User: The target is purine nucleoside phosphorylase from Omnitrophica bacterium.

Target sequence: MTLLQSDLLLQVPTVIHGFTTKREDLPDWGNVSLIQGDPSHALDNRAKNTTTLDIPPEHLTFSLQEHGTTIRRVSVADRGAGSDSPESSLPPADGLIANEPGLPLAIMVADCACILIAERNGQAVGAFHSGWRGTFENMAEAAVRSFQSLFGIPPVDLAAWISPMICGNCFEVGGDVWKKFEERWGRDHLLENPLRVNLPGLIGTQLVQAGIEPSNVENSGACTFEEENLFSHRRGETPNGRMMGFISIKK

Starting nanobody, numbered sequentially: EVQLVESGGGLVQPGGSLRLSCAASGFSIDDYDMYWVRQAPGKGLEWVSEILWVLGYTKYPQSVRGRFTISRDNAKNTLYLQMNSLRPEDTAVYYCAKKRQGLFLGESRNEFDVRGQGTLVTVSS

Backbone model:
């Protein structure tokens, strides 16, 4: 199984993480969403991607993602929410954070970012969904602040990885969205002809502005729209599959 | 396929200037931390500049600070090293590298992933 992994997060030996890919050799090209495509294939694909890391797929913990900035602290009592059905997911949140071992947090995407964050000694981890709305509302800042407010962890002790997502070259937007970003975030991450927003670049800036050391902010560097081995909602695939990013403290 | 092609080296007198170029293909340079490293005759690799993907922060060792400037042109997918006030000690083969990441905490002596042939800079009267 080919998982994408962060070079930065691999330096935290007590933390396990990964990001699934689109694969022609798997049912539904490796889709992991119980809603998109055949649920039995998604369960099988989740298992194929997680057992190589000693993560039981039934321990994967999900929330109902709604493209907001709500972050939920997760405990062992929540473990496995959403793992076998969408109805068992945690209440709406676009970020999950935990300081307990054996609790894999998961975020599903196809063009939106999954931001994976770990404390430098593996004391806490989080997974955060940031599409254009979450990016506009600064989910990155909310994520960093949650480590401080919930666990007393200063931003300088964090490392962050931005998953594959739709890149600035591909993320065309309407003039109204483009102007909203210009007004709130300035022009540094805006492109023209056609009008586009560089969401990965802006997320990186937001993480640094929130206090993560610049050398501890990693970009995967892959564009979901351009890479055929990644699902992209914007590209218009059938089935409209999903990838997941996941992170856990080792038991 | 990731490729990095260095150019712009040559013979220059002490106090002179050169601008090195690194043409990248197979990836976008604005998505990665990028480096210039050099290897003087009989010596190991020494990093001489870094530009981080995020915000374009730059770092330099004391030996070149104030004299060397790393920059990039995303439209050309090209990394540059402007070298001013050159000294005989700057004589080396210069390489660019895509190698990531500073270690989480302080001291980084990461192995540099040198991919190109480099470009020779000779500083001599």
């Amino acid at each position: 199984m080919t998982l994408l992994q962060s070079d930065l997060l691999l330096q935290v030996p007590t933390v396990i993480h990964g990001f699934t890919t689109k694969r022609e050799d798997l049912p539904d090209w490796g889709n992991v969403s119980l809603i998109q495509g055949d649920p039995s294939h998604a369960l099988d694909n989740r298992a194929k991607n997680t057992t190589t890391l000693d993560i039981p797929p039934e321990h994967l913990t999900f929330s109902l993602q709604e493209h907001g900035t709500t972050i939920r602290r997760v405990s062992v009592a929540d473990r496995g929410a959403g793992s076998d059905s969408p109805e068992s997911s945690l209440p709406p949140a676009d970020g999950l954070i935990a300081n307990e071992p054996g609790l894999p947090l998961a975020i599903m995407v196809a063009d939106c970012a999954c931001i994976l964050i770990a404390e430098r000694n593996g004391q806490a981890v989080g997974a955060f969904h940031s599409g254009w709305r979450g990016t506009f509302e600064n989910m990155a800042e909310a994520a960093v602040r949650s480590f401080q407010s919930l666990f007393g962890i200063p931003p300088v002790d964090l490392a962050a990885w931005i998953s594959p997502m739709i890149c600035g070259n591909c993320f065309e937007v309407g003039g109204d969205v483009w102007k909203k970003f210009e007004e709130r975030w300035g022009r540094d991450h805006l492109l023209e002809n056609p009008l586009r927003v560089n969401l990965p670049g802006l997320i990186g800036t937001q993480l640094v502005q929130a206090g993560i050391e610049p050398s501890n902010v990693e970009n995967s560097g892959a564009c979901t729209f351009e890479e055929e081995n990644l699902f992209s909602h914007r590209r218009g695939e059938t089935p409209n599959g999903r990838m997941m990013g996941f992170i856990s403290i080792k038991k | 396929e990731v490729q990095l092609v260095e150019s712009g080296g040559g013979l220059v007198q002490p106090g002179g200037s050169l601008r090195l170029s690194c043409a990248a293909s197979g990836f976008s340079i604005d998505d990665y931390d990028m480096y210039w490293v050099r290897q003087a005759p009989g010596k190991g690799l020494e990093w001489v500049s870094e530009i981080l993907w995020v915000l374009g922060y730059t770092k330099y060792p004391q030996s070149v600070r104030g004299r060397f400037t790393i920059s990039r042109d995303n439209a050309k997918n090209t990394l540059y090293l402007q070298m001013n006030s050159l000294r005989p000690e700057d004589t080396a083969v210069y390489y660019c590298a895509k190698k990531r990441q500073g270690l989480f905490l302080g001291e980084s002596r990461n192995e540099f992933d040198v991919r190109g042939q480099g470009t020779l800079v000779t500083v001599s009267s």

Expert: All structures and binding changes discussed here are computed predictions, with no measurement to confirm them.

User: How would you describe the impact of F104E on binding?

Expert: Negative, most likely. In the binder's CDR3, Phe104 rests against the target's Val12, Arg120 and Ala159. With glutamate, no reliable binding pose is predicted, which suggests that a charged group cannot replace the ring on this partly nonpolar patch. The starting design remains the parent.

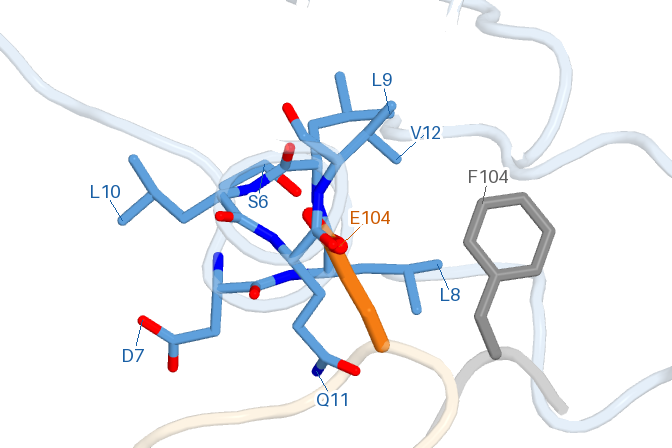
F104E laid onto the parent's pose, with the old side chain gray, the new one orange and target residues Ser6 to Val12 blue. The close-ups each come from a single predicted structure, whose polar contacts are dashed; only those that persist from model to model count as bonds in the text.

User: Does Y57A make this a better or a worse binder?

Expert: A worse binder, by prediction. Tyr57 in CDR2 lies against the target's Pro214, and the alanine variant has no dependable placement. Aromatic rings pair well with proline, and a methyl group is probably too short to do the same. Tyr57 stays.

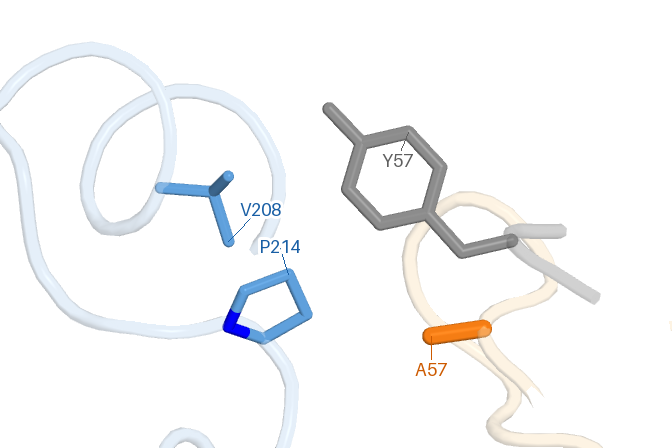
Y57A beside target residues Val208 and Pro214.

User: Does the F104G variant represent an improvement in binding?

Expert: No, a predicted regression. Glycine removes the side chain that meets the target's Val12, Arg120 and Ala159, and the pose becomes uncertain. Since glutamate also fares worse, loss of the ring is the likely common cause. The parent keeps Phe104.

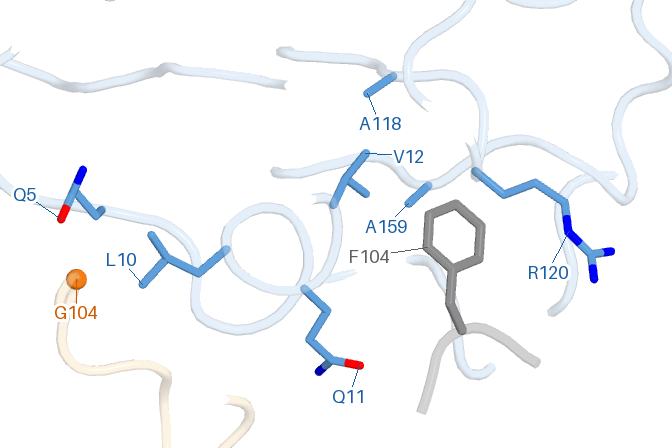
F104G laid onto the parent's pose, with target residues including Val12, Arg120 and Ala159.

User: Is complex formation favoured or disfavoured by Y57E?

Expert: Disfavoured, in the prediction. The ring's contact with the target's Pro214 is given up, and no convincing pose emerges. Glutamate is longer than alanine yet also falls short of tyrosine, so this site seems to need a broad, largely nonpolar face. The substitution is dropped.

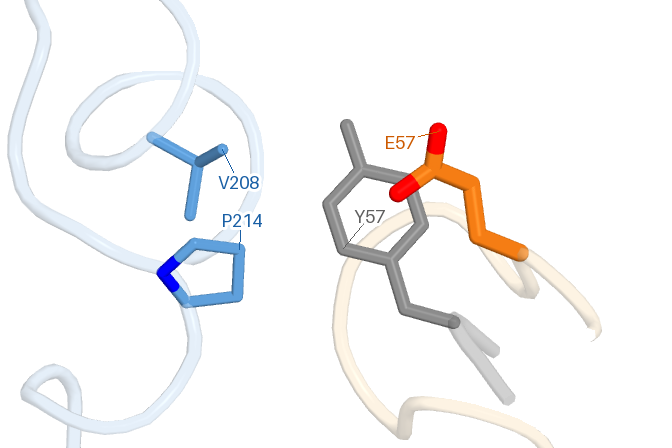
Y57E beside target residues Val208 and Pro214.

User: Identify the impact of G102R on binding strength.

Expert: Predicted binding strength increases greatly. Gly102 in CDR3 only grazes the target's Leu8 and Gln11, whereas arginine lies against Leu4 and forms a salt bridge with Glu227. The binder's Leu103 and Arg109 also gain contact with the target's Asp7, and Arg109 with Gln11. The benefit may therefore come from the loop settling differently as much as from the charge. This variant becomes the parent.

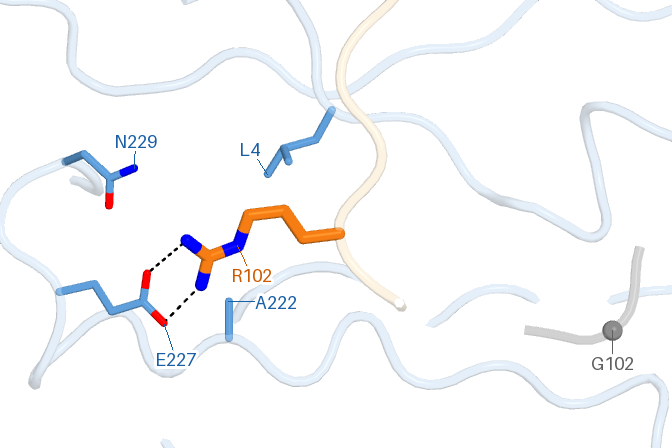
G102R, with the old binder laid onto the new pose, near target residues Leu4, Ala222, Glu227 and Asn229.

User: Does W53Q improve complementarity at the interface?

Expert: No, predicted binding worsens sharply. Trp53 in CDR2 sits against the target's Ile162, Gly204, Val217, Glu218 and Asn219, and hydrogen-bonds to the Val217 backbone. Glutamine leaves no trustworthy pose. It can donate a hydrogen bond too, but presumably cannot fill the space the indole occupies. Trp53 is retained.

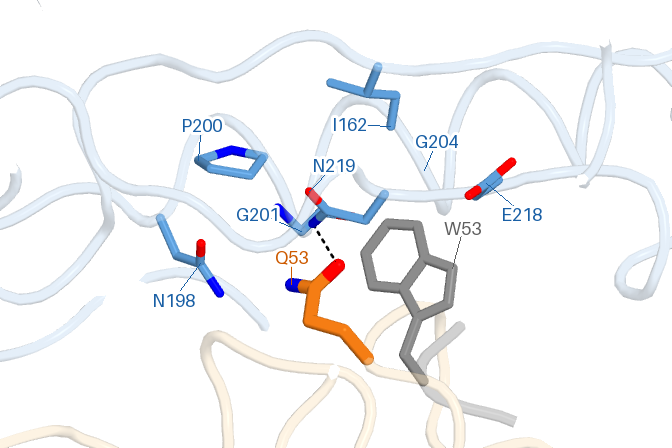
W53Q among target residues including Ile162, Gly204, Glu218 and Asn219.

User: How would you describe the impact of L103R?

Expert: Negligible, most likely. Leu103 in CDR3 touches the target's Asp7 and makes a backbone-to-backbone hydrogen bond with Gln5. Arginine keeps that bond, forms a salt bridge with Asp7 and reaches Leu10. The binder's Leu105 gains contact with the target's Leu3, but Arg109 loses Asp7 and Gln11, so gains and losses may cancel. The parent is unchanged.

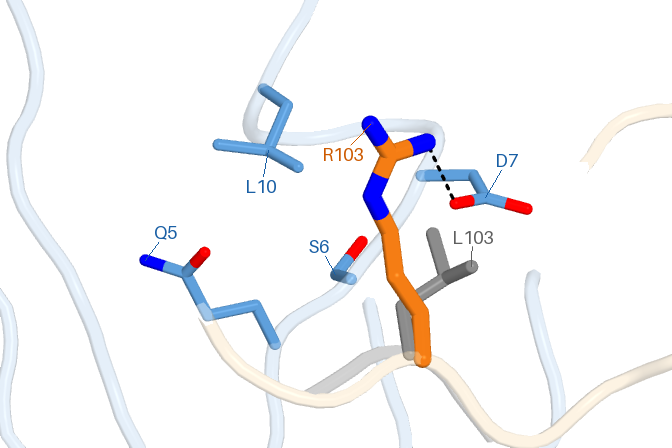
L103R with target residues Gln5, Ser6, Asp7 and Leu10.

User: Does Y32I turn this into a better or a worse binder?

Expert: A worse binder, as modelled. Tyr32 in CDR1 covers the target's Gly221 and hydrogen-bonds to its backbone, while isoleucine only brushes Ser220 and Gly221. The pose shifts: the binder's Arg102 leaves Glu227 for the target's Gln5 and Asp7, which Leu103 loses. A branched side chain probably fits this exposed backbone less well than a flat ring. Tyr32 stays for this round.

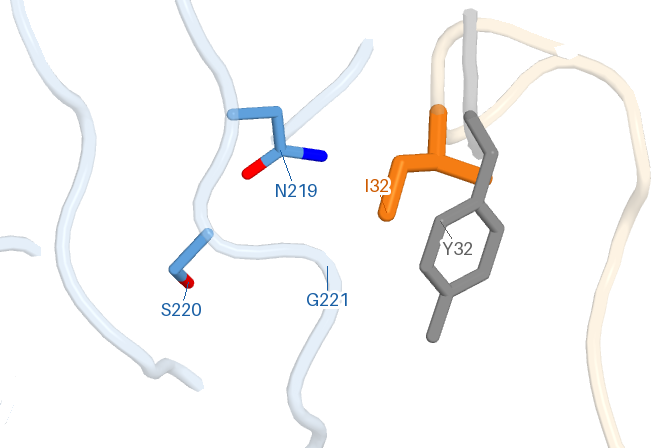
Y32I beside target residues Asn219, Ser220 and Gly221.

User: Does the D31Y variant represent an improvement?

Expert: Yes, a predicted improvement. Asp31 in CDR1 hardly reaches the target's Asn219 and Gly221. Tyrosine extends to Cys167, Asn198 and Pro200, with hydrogen bonds to Asn198 and the Gly168 backbone. A ring with a polar tip appears well matched to this mixed surface. D31Y is carried forward.

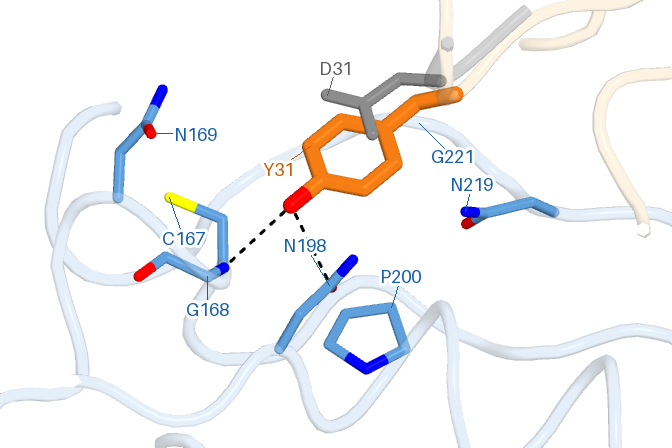
D31Y with target residues including Cys167, Gly168, Asn198 and Pro200.

User: On this new parent, is complex formation favoured or disfavoured by L103R?

Expert: Neither; formation is expected to be about the same. Arginine again preserves the backbone bond to the target's Gln5, pairs with Asp7 and touches Leu10. The binder's Gln101 and Leu105 also pick up the target's Asn219 and Gln5, respectively. The contacts do not explain why these additions bring no gain, and Leu103 stays.

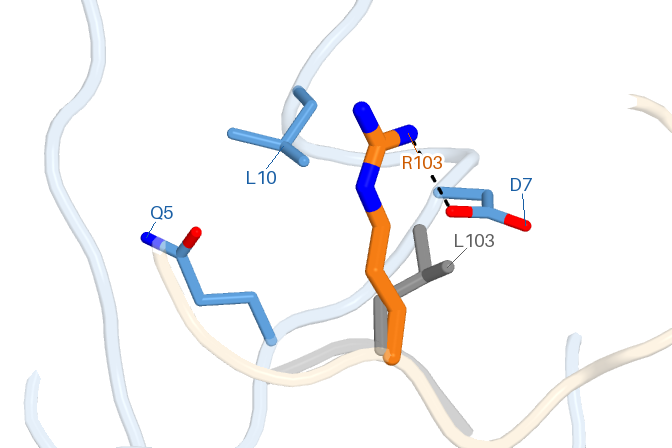
L103R with target residues Gln5, Asp7 and Leu10.

User: Identify the impact of R109T on binding strength.

Expert: Computed binding strength is essentially unaffected. Arg109 in CDR3 forms a salt bridge with the target's Asp7 and touches Gln11, while threonine scarcely reaches Asp7. Together with L103R, this suggests that charge pairing with Asp7 is worth little, perhaps because water competes for it. The parent keeps Arg109.

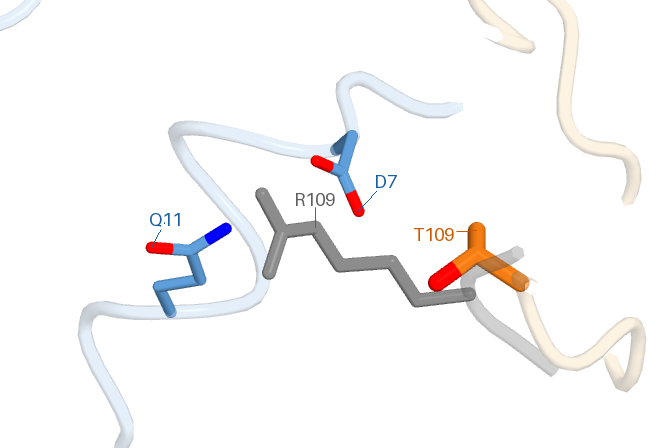
R109T beside target residues Asp7 and Gln11.

User: Does L52F improve complementarity with the target?

Expert: No, modelled binding becomes far worse. Leucine and phenylalanine at this CDR2 position both contact the target's Pro214 and Ser215, though the binder's Tyr32 loses its hydrogen bond to Gly221. That small difference does not explain so large a drop. The bulkier ring may disturb how the binder sits, and Leu52 is kept.

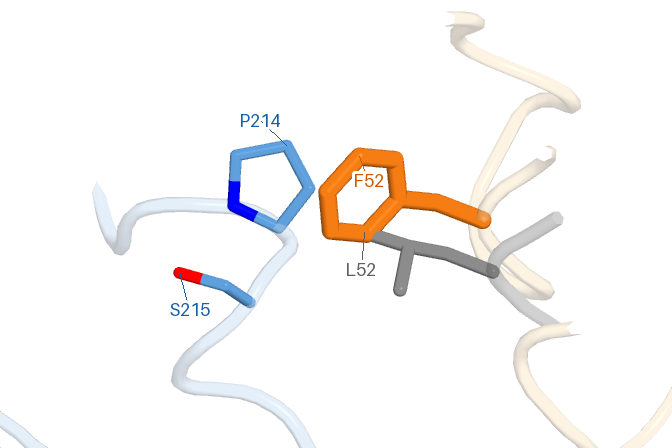
L52F beside target residues Pro214 and Ser215.

User: How would you describe the impact of L105D on binding?

Expert: Strongly negative, most likely. Leu105 in CDR3 lies against the target's Leu3, and their backbones are hydrogen-bonded. Aspartate holds no lasting contact, plausibly because a charge is a poor partner for leucine. Elsewhere, the binder's Tyr31 loses the target's Asn198, and Arg102 loses Glu227. New links from the binder's Tyr31, Lys99 and Gln101 to the target's Asn219, Asp7 and Ser220 apparently do not compensate. Leu105 stays.

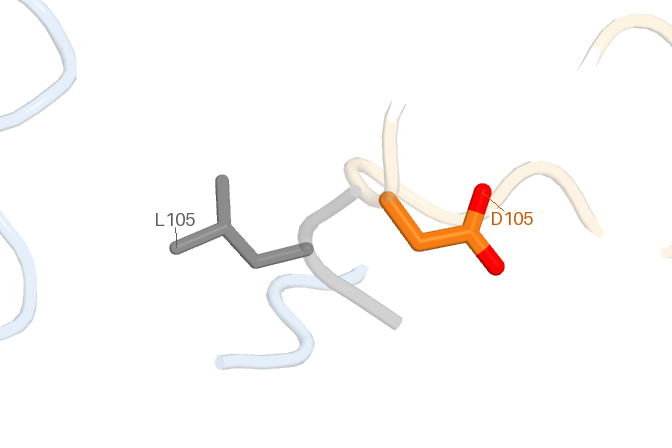
L105D, with the old binder laid onto the new pose and no target residue near enough to draw.

User: Does R102A make this a better or a worse binder?

Expert: A better binder, by prediction. Arg102 touches the target's Ala222 and pairs with Glu227, whereas alanine nestles against Leu4 and Ser220. The neighbouring Gln101 gains a backbone hydrogen bond to the target's Trp161 and contact with Glu218. So the salt bridge is dispensable. Both residues may steady the loop relative to glycine, with alanine allowing a closer fit. This variant becomes the parent.

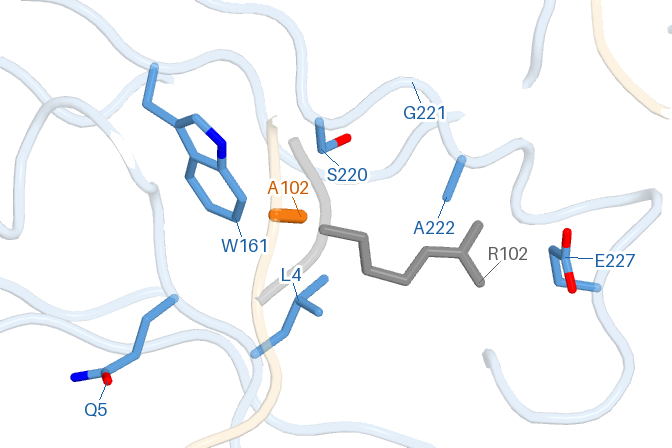
R102A among target residues including Leu4, Trp161, Ser220, Ala222 and Glu227.

User: Does the L103I variant represent an improvement in binding?

Expert: No, a computed regression. Isoleucine keeps leucine's backbone bond with the target's Gln5 and adds contact with Asp7, so the contacts do not account for the result. Branching next to the backbone might constrain the loop in a way leucine and arginine do not. Leu103 remains.

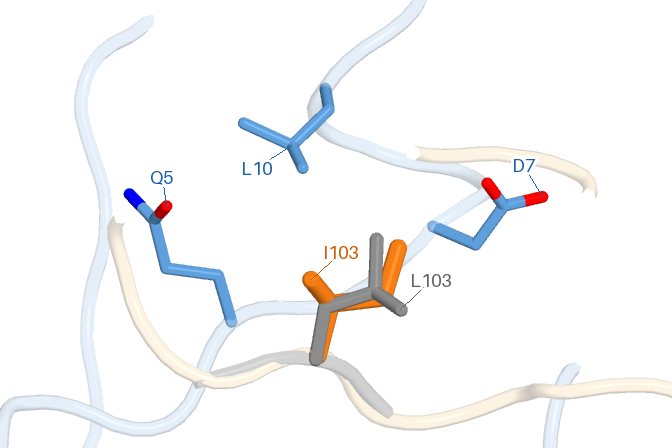
L103I with target residues Gln5, Asp7 and Leu10.

User: Is complex formation favoured or disfavoured by Y32F?

Expert: Favoured, according to the prediction. Phenylalanine stays against the target's Gly221 while giving up tyrosine's hydrogen bond to it. Set beside Y32I, this points to the ring as the useful part, and the hydroxyl may not repay the cost of shedding water. Y32F is carried forward.

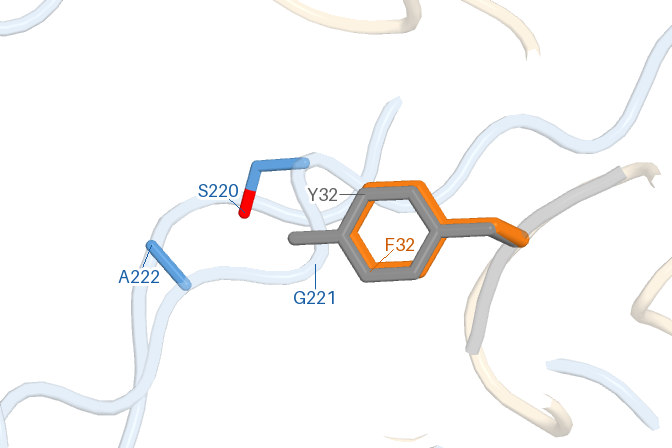
Y32F beside target residues Ser220, Gly221 and Ala222.

User: Which design is best overall?

Expert: The one carrying D31Y, Y32F and G102A, the last reached by way of arginine. It is predicted to bind far better than the start, and its interface is modelled with confidence.

Final sequence: EVQLVESGGGLVQPGGSLRLSCAASGFSIDYFDMYWVRQAPGKGLEWVSEILWVLGYTKYPQSVRGRFTISRDNAKNTLYLQMNSLRPEDTAVYYCAKKRQALFLGESRNEFDVRGQGTLVTVSS

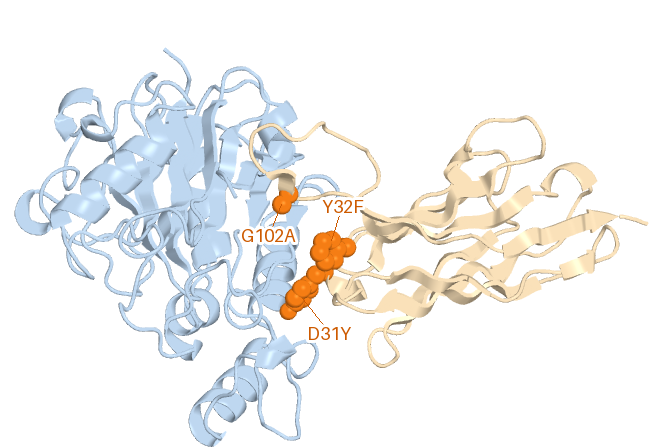
The whole final complex, with the target pale blue, the binder pale orange and the side chains that differ from the start as orange spheres.

User: What does this target want from a binder?

Expert: The predictions favour aromatic and nonpolar packing, supported by backbone hydrogen bonds. In CDR2, that means Trp53 against the target's Ile162, Pro200, Gly204 and Val217 to Asn219, with Leu52 and Tyr57 on the target's Pro214. The binder's Val54 and Leu55 also cover the target's Val208, though neither is varied. In CDR1, they favour tyrosine at 31, reaching the target's Gly168 and Asn198, and a plain aromatic ring at 32 over Gly221.

In CDR3, they favour a small alanine at 102 and leucines at 103 and 105, whose backbones pair with the target's Gln5 and Leu3. Phe104 ends up against the target's Met1 and Leu4, although its substitutions are tested only in the starting design.

The changes to avoid are removing the rings at binder positions 32, 53, 57 or 104, enlarging 52 to phenylalanine, and placing glycine at 102, isoleucine at 103 or aspartate at 105. Salt bridges to the target's Asp7 or Glu227 appear optional, and the predictions favour a close fit over added charge.